# Mutations in an antibody Fv against a STAS-like domain-containing protein from Succinivibrio sp.

Target sequence: MAHVIKTVVLPDGALASRKNAIPYRQEILQILSENSDGLVNIDLKGVKTISGSFADECIGVLVMQIGFENLIKRIKLINGSQNVVRSIADAINIRKLEMSSQI

Starting Fv, numbered sequentially along each chain: VH: QVQLQQPGAELVKPGASVKLSCKASGYASLSPKMNWVKQRPGQGLEWIGNINTQNGVAHYNEKFKNKATLTVDTSSSTAYMQLSSLTSDDSAVYYCANIQDPVNYWGQGTLVTVSA VL: DIVMTQAAPSVPVTPGESVSISCRSSKSLLDSYGFNLLYWFLQRPGQSPQLLIYRGSTRASGVPDRFSGSGSGTAFTLRISRVEAEDVGVYYCLQGLQLPGTFGAGTKLELK

Co-folded model of the target and the binder:
Amino acid sequence: MAHVIKTVVLPDGALASRKNAIPYRQEILQILSENSDGLVNIDLKGVKTISGSFADECIGVLVMQIGFENLIKRIKLINGSQNVVRSIADAINIRKLEMSSQI
Amino acid sequence: QVQLQQPGAELVKPGASVKLSCKASGYASLSPKMNWVKQRPGQGLEWIGNINTQNGVAHYNEKFKNKATLTVDTSSSTAYMQLSSLTSDDSAVYYCANIQDPVNYWGQGTLVTVSA
Amino acid sequence: DIVMTQAAPSVPVTPGESVSISCRSSKSLLDSYGFNLLYWFLQRPGQSPQLLIYRGSTRASGVPDRFSGSGSGTAFTLRISRVEAEDVGVYYCLQGLQLPGTFGAGTKLELK
């Protein structure tokens, strides 16, 4: 079982702004780049709803930046409601389908 | 600052081999693929191949299949390209690059000079 | 192999003018999701290539909005409005749809 490096806590409430998602994605990337292995937990405890835009910018874009296999290996969603987790999973799947570049 | 580190130059003799390094740091260390590109003096860009940085599977342009060998050391976040049986045609700048959307980092290139 | 053709080897320009650089592919670059897997790079003298446009028309982060990409399928255009001196260099297109990746031969932007 891979160990947890750090937990990134998403803001409370309704998350809708793509702009507000960017710092969280950057925090995740920085933690992963500083640690060659281990998990980053994304704590969804305070998240009531999440838009597709926020989910994509925060987590979906990571598929493009680190690849789907590495994302699944290194990132774990915790404490989220079923609907919030579903929205994030959908954003990941959309980006996974968009990874058709061979280079 | 510099996300992909390459040595500046390599001077090698015809018939020898050289192993070029590309060390990824920061966000570049997370990229799933590393591409290698050749540029002869005064000429255009030529794709050599790429390697999956997680499992080491490489794909090659057929032109370079018997010239280049790509490897990766995941523990050091370093990709390598070995060029074999060097001739003057191999004298060029060699870049390593991440070309994934939206991630794009290029090394500064290694100038390989093949000289008797 | 997909052949990428940049018909103009060079384009002279006066600062402040707008220019277009063309790239054609021997095969459609549309993937199954409707994205054109076409990149534009600028290589300034003495520097590594820099990504300008990906997916045919999406501007890379930090690239000024005077750079724009258009086209689809087999024909693509990079447009540079109000050219500045720092835009001098060689512009390459690259397709990423199919291995091997292939570059166009480059179009050099020169000041008159």

All structures and binding outcomes here were predicted by computer, and none was measured.

## VH D101N

VH D101N was predicted to leave binding essentially unchanged. It replaced an acid in CDR-H3 with a neutral amide, but neither version could be placed reliably on the target, so there were no contacts to compare. The starting Fv remained the running best.

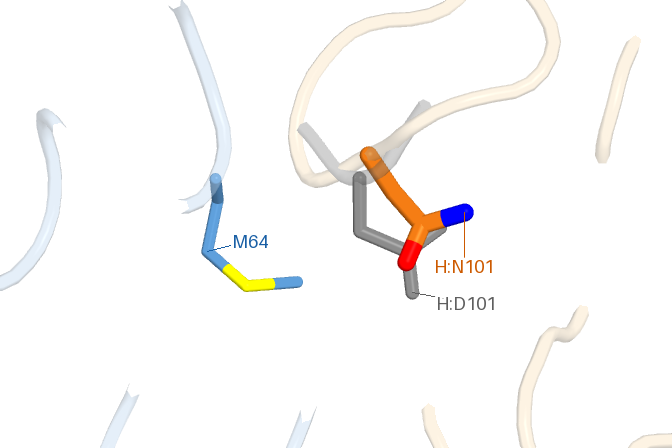
VH D101N near target Met64, with the old side chain in gray, the new one in orange and target residues in blue. Only one of the repeated predictions is pictured each time, with dashes for its possible hydrogen bonds; the discussion ignores those that don't recur across predictions.

## VL G96P

VL G96P was predicted to boost binding greatly, and this mutant became the running best. The Fv now had a credible pose, in which Pro96 of CDR-L3 rested against target Ile103, the last residue of that chain, and formed a main-chain hydrogen bond with it. Proline restricts a backbone that glycine leaves flexible, so it may have steadied the loop while adding nonpolar surface for the isoleucine.

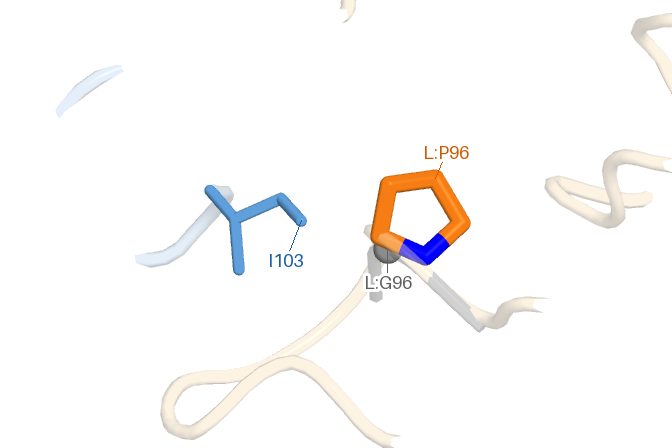
VL G96P with target Ile103, the old binder superimposed on the new pose.

## VL S32D

The VL S32D mutant was expected to be a much weaker binder and was dropped. Ser32 in CDR-L1 had hydrogen-bonded to target Glu98 through both side chain and backbone, whereas aspartate made no lasting contact. Replacing a hydroxyl donor with an acid beside a glutamate probably disrupted that pairing. Nearby, VL Tyr33 also lost contact with target Asp56.

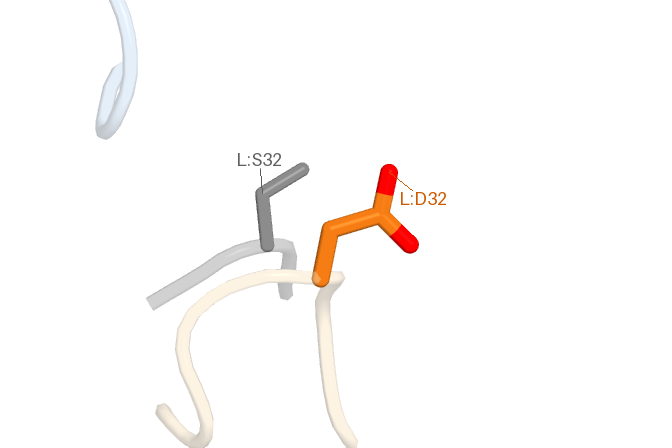
VL S32D, with the old binder superimposed on the new pose and no target residue near enough to show.

## VL D31N

Predicted binding fell sharply with VL D31N, so Asp31 stayed. This CDR-L1 aspartate had formed a salt bridge with target Arg95 while sitting close to the like charge of target Glu98. Asparagine hydrogen-bonded to target Ser100 instead, in a shifted pose where VH Pro32 left target Met64, Gln65 and Met99. That rearrangement may have cost more than removing the repulsion gained.

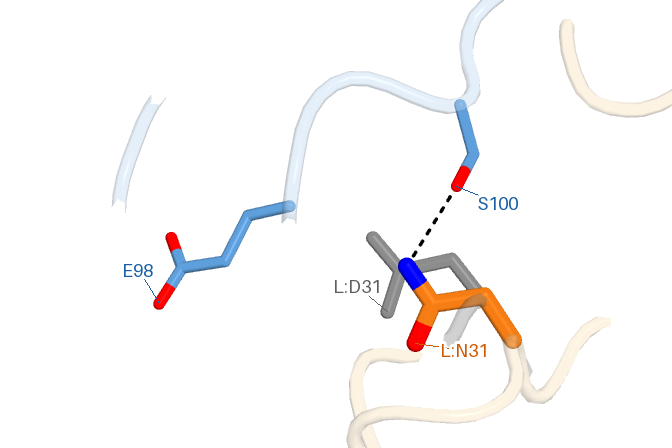
VL D31N with target Glu98 and Ser100, the old binder overlaid on the new pose.

## VH V103I

VH V103I made little difference to predicted binding and was not kept. Valine at this CDR-H3 position had no consistent partner, while the larger isoleucine reached target Leu29 and Gln65. The added contact brought no evident benefit, suggesting that the interface depended little on this side chain.

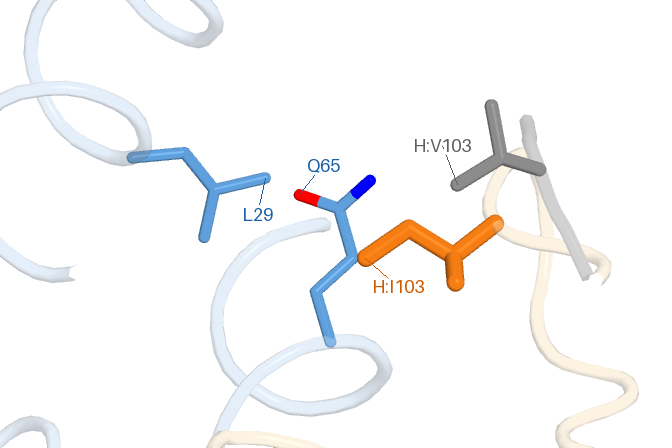
VH V103I beside target Leu29 and Gln65.

## VH P102R

VH P102R was predicted to diminish binding severely and was discarded. Pro102 in CDR-H3 had only grazed target Arg25 and Gln65, and arginine found no stable partner. The pose moved, separating VH Tyr27 from target Gln30, and VH Pro32 from target Gln65 and Met99. Proline may have mattered for the shape of the loop, and a long cation was plausibly a poor fit near target Arg25.

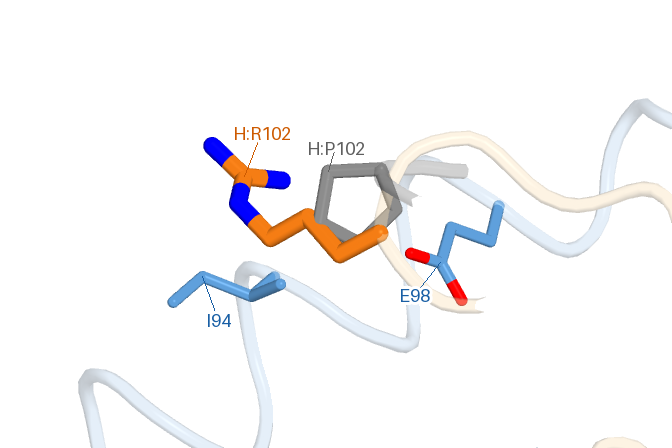
VH P102R with target Ile94 and Glu98, the old binder superimposed on the new pose.

## VL F35H

The VL F35H mutant was expected to bind about as well as the running best, which stayed in place. Phe35 in CDR-L1 had lain against target Arg18, a common arrangement for an aromatic ring and an arginine. The smaller, more polar histidine only brushed target Arg18, Asp56 and Arg95, so close packing here appeared dispensable.

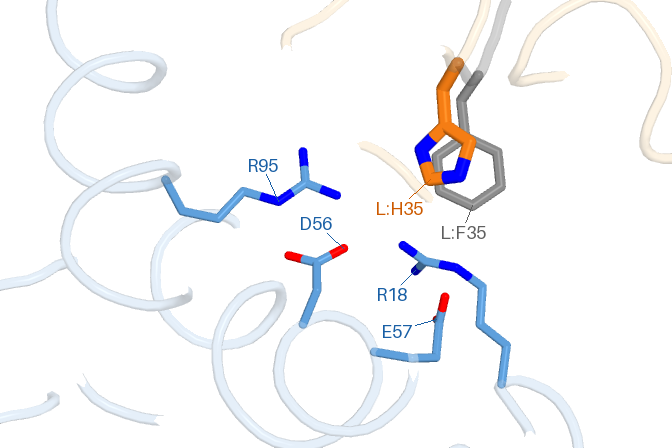
VL F35H among target Arg18, Asp56, Glu57 and Arg95.

## VL D31Q

VL D31Q was predicted to boost binding and joined G96P in the running best. Glutamine touched target Arg95 and Glu98 only lightly, giving up both the salt bridge and the charge repulsion of aspartate. Target Arg95 now paired with VH Asp101, and VL Leu37 gained contact with target Gln102, although VL Tyr33 lost its contact with the arginine.

Neutralizing this position could not be the whole explanation, because asparagine had done that too and fared badly. The extra length of glutamine may have let it remove the charge without displacing the Fv.

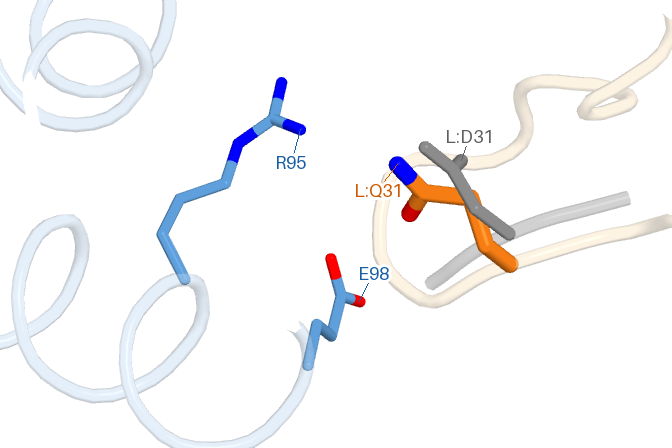
VL D31Q beside target Arg95 and Glu98.

## VL S32K

With VL S32K, the Fv was expected to be a far weaker binder, and serine was retained. Lysine might seem a natural partner for target Glu98, but the serine's hydrogen bond disappeared and lysine merely skimmed target Leu97. The pose shifted, pulling VH Leu30 off target Leu32 and VH Pro32 off target Met64. Since both charges had fared poorly here, the site probably favored a small, neutral hydrogen-bond donor.

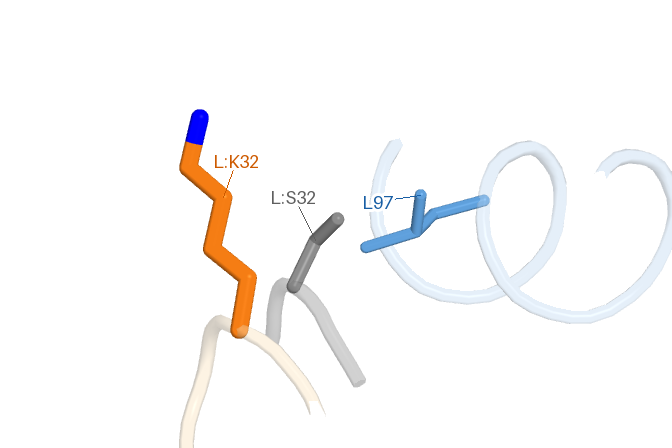
VL S32K with target Leu97, the old binder overlaid on the new pose.

## VL L97N

Predicted binding held roughly level with VL L97N, which was not carried forward. Leucine and asparagine both made only glancing contact from CDR-L3 with target Ser101 and Gln102, consistent with a position indifferent to polarity. Elsewhere, VH Asn35 gained contact with target Ile103, while VH Gln54 lost its hydrogen bond to the backbone of target Ile66.

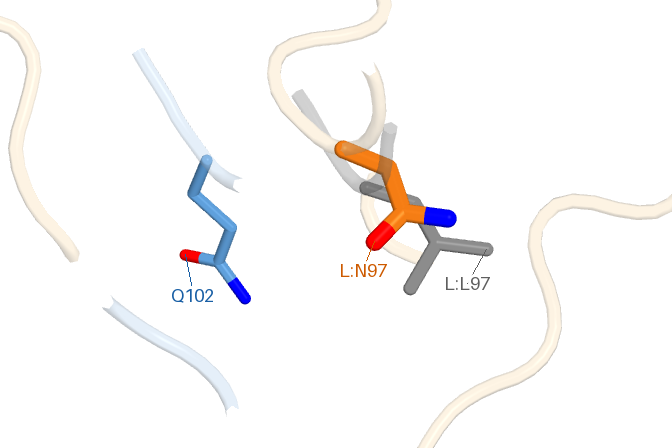
VL L97N next to target Gln102.

## VL L99F

The VL L99F mutant was expected to be a stronger binder, making VL D31Q/G96P/L99F the running best. Leu99 in CDR-L3 had contacted target Ile103 and formed a main-chain hydrogen bond with target Ser101. Phenylalanine gave up that bond but lay against both target Gln102 and Ile103, and VH Lys33 gained a hydrogen bond to the Ile103 backbone. The broad ring probably enclosed the target's tail more fully.

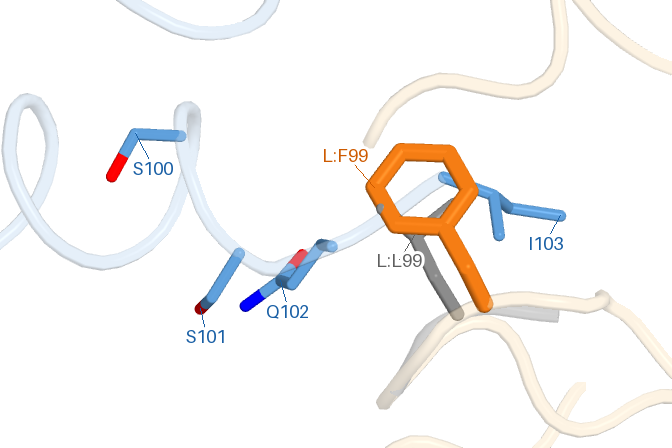
VL L99F alongside target Ser100, Ser101, Gln102 and Ile103.

## VH K33L

VH K33L was predicted to diminish binding and was set aside. Lys33 in CDR-H1 had hydrogen-bonded to the backbone of target Met99, Gln102 and Ile103 while pressing against Met99 and Ile103. Leucine kept only the Met99 contact. It could evidently mimic part of lysine's hydrocarbon stem, but lacked the amino group that likely tethered the tail.

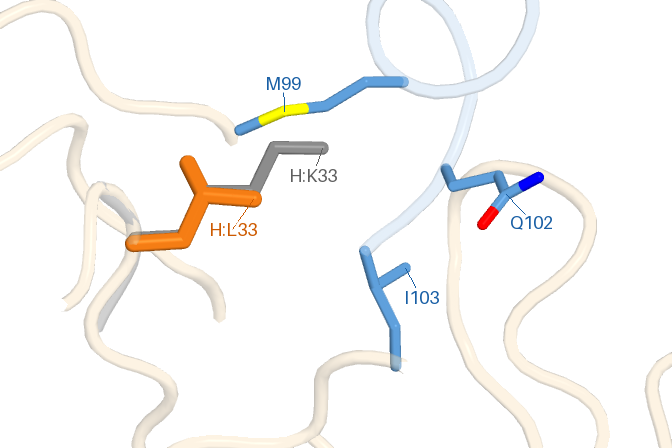
VH K33L with target Met99, Gln102 and Ile103.

## VL Q31D

The reversion VL Q31D was predicted to diminish binding markedly, so glutamine stayed. Gln31 had lightly touched target Glu98 and Gln102. Aspartate brought back the negative charge near Glu98 without recovering its earlier salt bridge to target Arg95, and VH Gln100 lost its hydrogen bond to the backbone of target Met64. Uncompensated repulsion was a plausible cause.

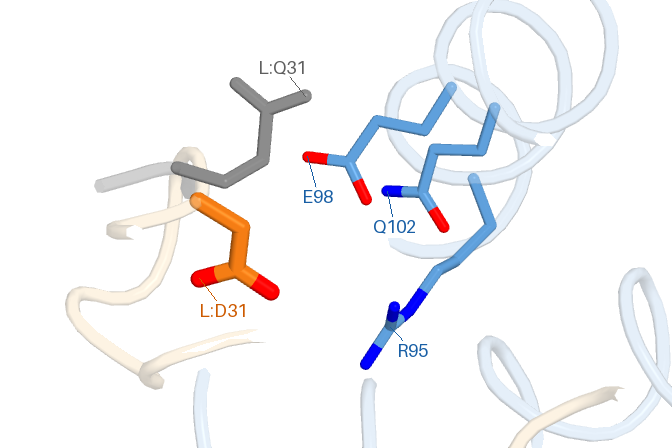
VL Q31D near target Arg95, Glu98 and Gln102.

## VL F35Y

VL F35Y gave what was expected to be a weaker binder and was not adopted. The ring left target Arg18 to lie against target Arg95, hydrogen-bonding to Arg95 and Glu98. Meanwhile, VH Leu30 lost target Leu32, and VH Gln100 lost its bond to the target Met64 backbone. Histidine had been tolerated with little packing, so leaving Arg18 was an unlikely explanation on its own. The added hydroxyl may instead have favored local bonds at the expense of the wider fit.

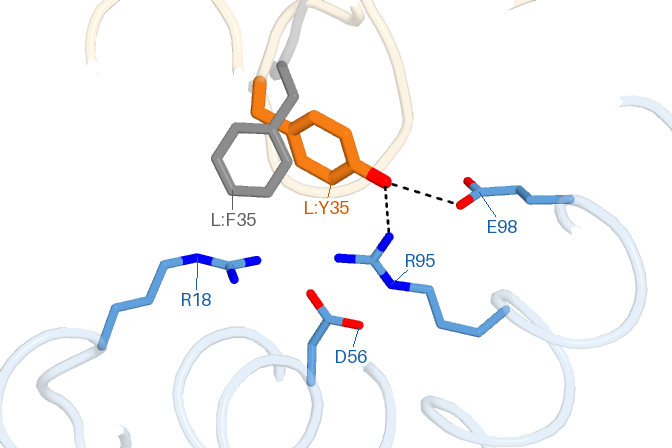
VL F35Y among target Arg18, Asp56, Arg95 and Glu98.

## VL P96G

Reverting with VL P96G caused a large drop in predicted binding, and proline was kept. Glycine preserved the main-chain hydrogen bond to target Ile103 but lost the packing against it. That bond alone was therefore insufficient, which pointed to the proline ring's surface, its rigidity or both.

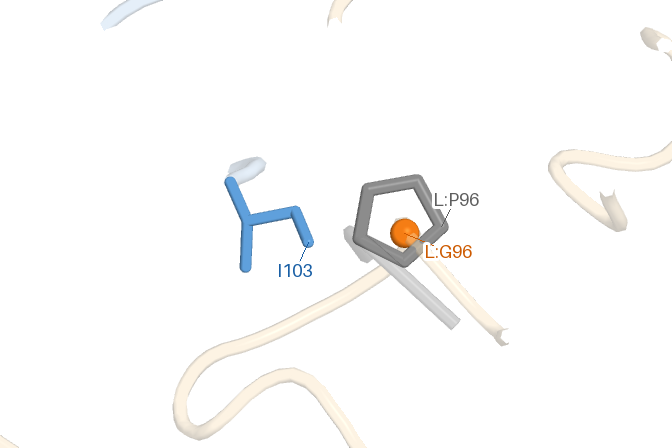
VL P96G beside target Ile103.

## VH S31G

The VH S31G mutant was expected to be a much weaker binder and was rejected. Ser31 in CDR-H1 had made only faint contact with target Gln65, too little to explain the result directly. With glycine, that contact vanished, the pose shifted and neighboring VH Leu30 came away from target Leu32, Ser33 and Ile66. Added flexibility may have unsettled the loop, and a new salt bridge between VL Arg55 and target Glu98 did not compensate.

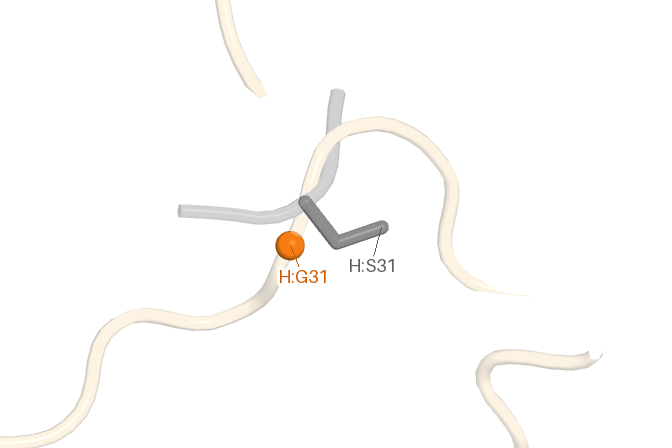
VH S31G, with the old binder overlaid on the new pose and no target residue within drawing range.

## VH D101Y

VH D101Y was predicted to diminish binding substantially, so aspartate remained. Asp101 had formed a salt bridge with target Arg95 and a hydrogen bond from its backbone to target Gln65. Tyrosine lost both and only brushed target Val61, Met64, Gln65 and Arg95. Loss of the charge, added bulk or both could have been responsible. The neutral result for D101N could not separate these, since it came from an Fv without a reliable pose.

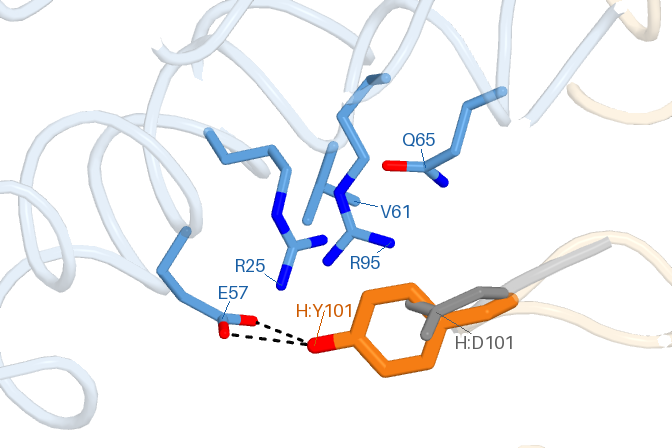
VH D101Y surrounded by target Arg25, Glu57, Val61, Gln65 and Arg95.

## VL Y33N

Binding was predicted to diminish with VL Y33N, leaving the running best unchanged. Tyr33 in CDR-L1 had rested on target Asp56 and Ile94, while asparagine held no contact, and adjacent VL Ser32 lost its hydrogen bond to target Glu98. The large ring probably both covered that surface and helped position its neighbor.

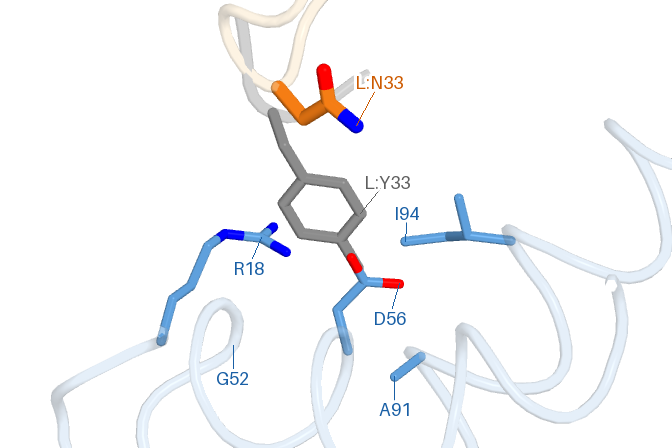
VL Y33N near target Arg18, Gly52, Asp56, Ala91 and Ile94.

## The best design and what the target favored

The best design overall was VL D31Q/G96P/L99F, with VH unchanged. It had a confidently modelled interface and was expected to be a far stronger binder than the starting Fv.

Final sequence: VH: QVQLQQPGAELVKPGASVKLSCKASGYASLSPKMNWVKQRPGQGLEWIGNINTQNGVAHYNEKFKNKATLTVDTSSSTAYMQLSSLTSDDSAVYYCANIQDPVNYWGQGTLVTVSA VL: DIVMTQAAPSVPVTPGESVSISCRSSKSLLQSYGFNLLYWFLQRPGQSPQLLIYRGSTRASGVPDRFSGSGSGTAFTLRISRVEAEDVGVYYCLQPLQFPGTFGAGTKLELK

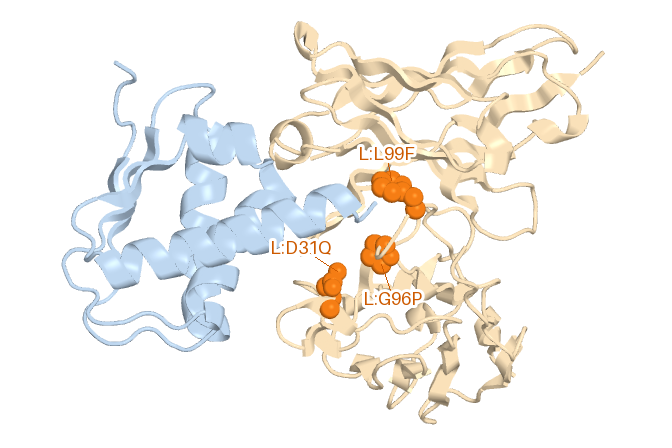
The whole final complex, with the target in pale blue, the binder in pale orange and side chains that differ from the start as orange spheres.

The predictions favored a close grip on the target's tail, from Met99 to Ile103. That meant a rigid proline at VL 96, an aromatic ring at VL 99 and a long hydrogen-bond donor, lysine, at VH 33.

Around target Ile94, Arg95 and Glu98, they favored an acid at VH 101 for the arginine, a small hydroxyl at VL 32 for the glutamate, glutamine at VL 31 and a large ring at VL 33. Along target Leu29 to Ser33 and Met64 to Gly67, VH Tyr27, Leu30 and Pro32 supplied packing, though they were never mutated themselves. VH Ser31 and Pro102 appeared to support the pose, while VH 103 and VL 97 tolerated the substitutions tried.

The predictions argued against aspartate or asparagine at VL 31, either charge at VL 32, tyrosine at VL 35 or VH 101, arginine at VH 102, and glycine at VL 96 or VH 31. They also gave little reason to favor a new local contact when it came at the cost of the surrounding fit.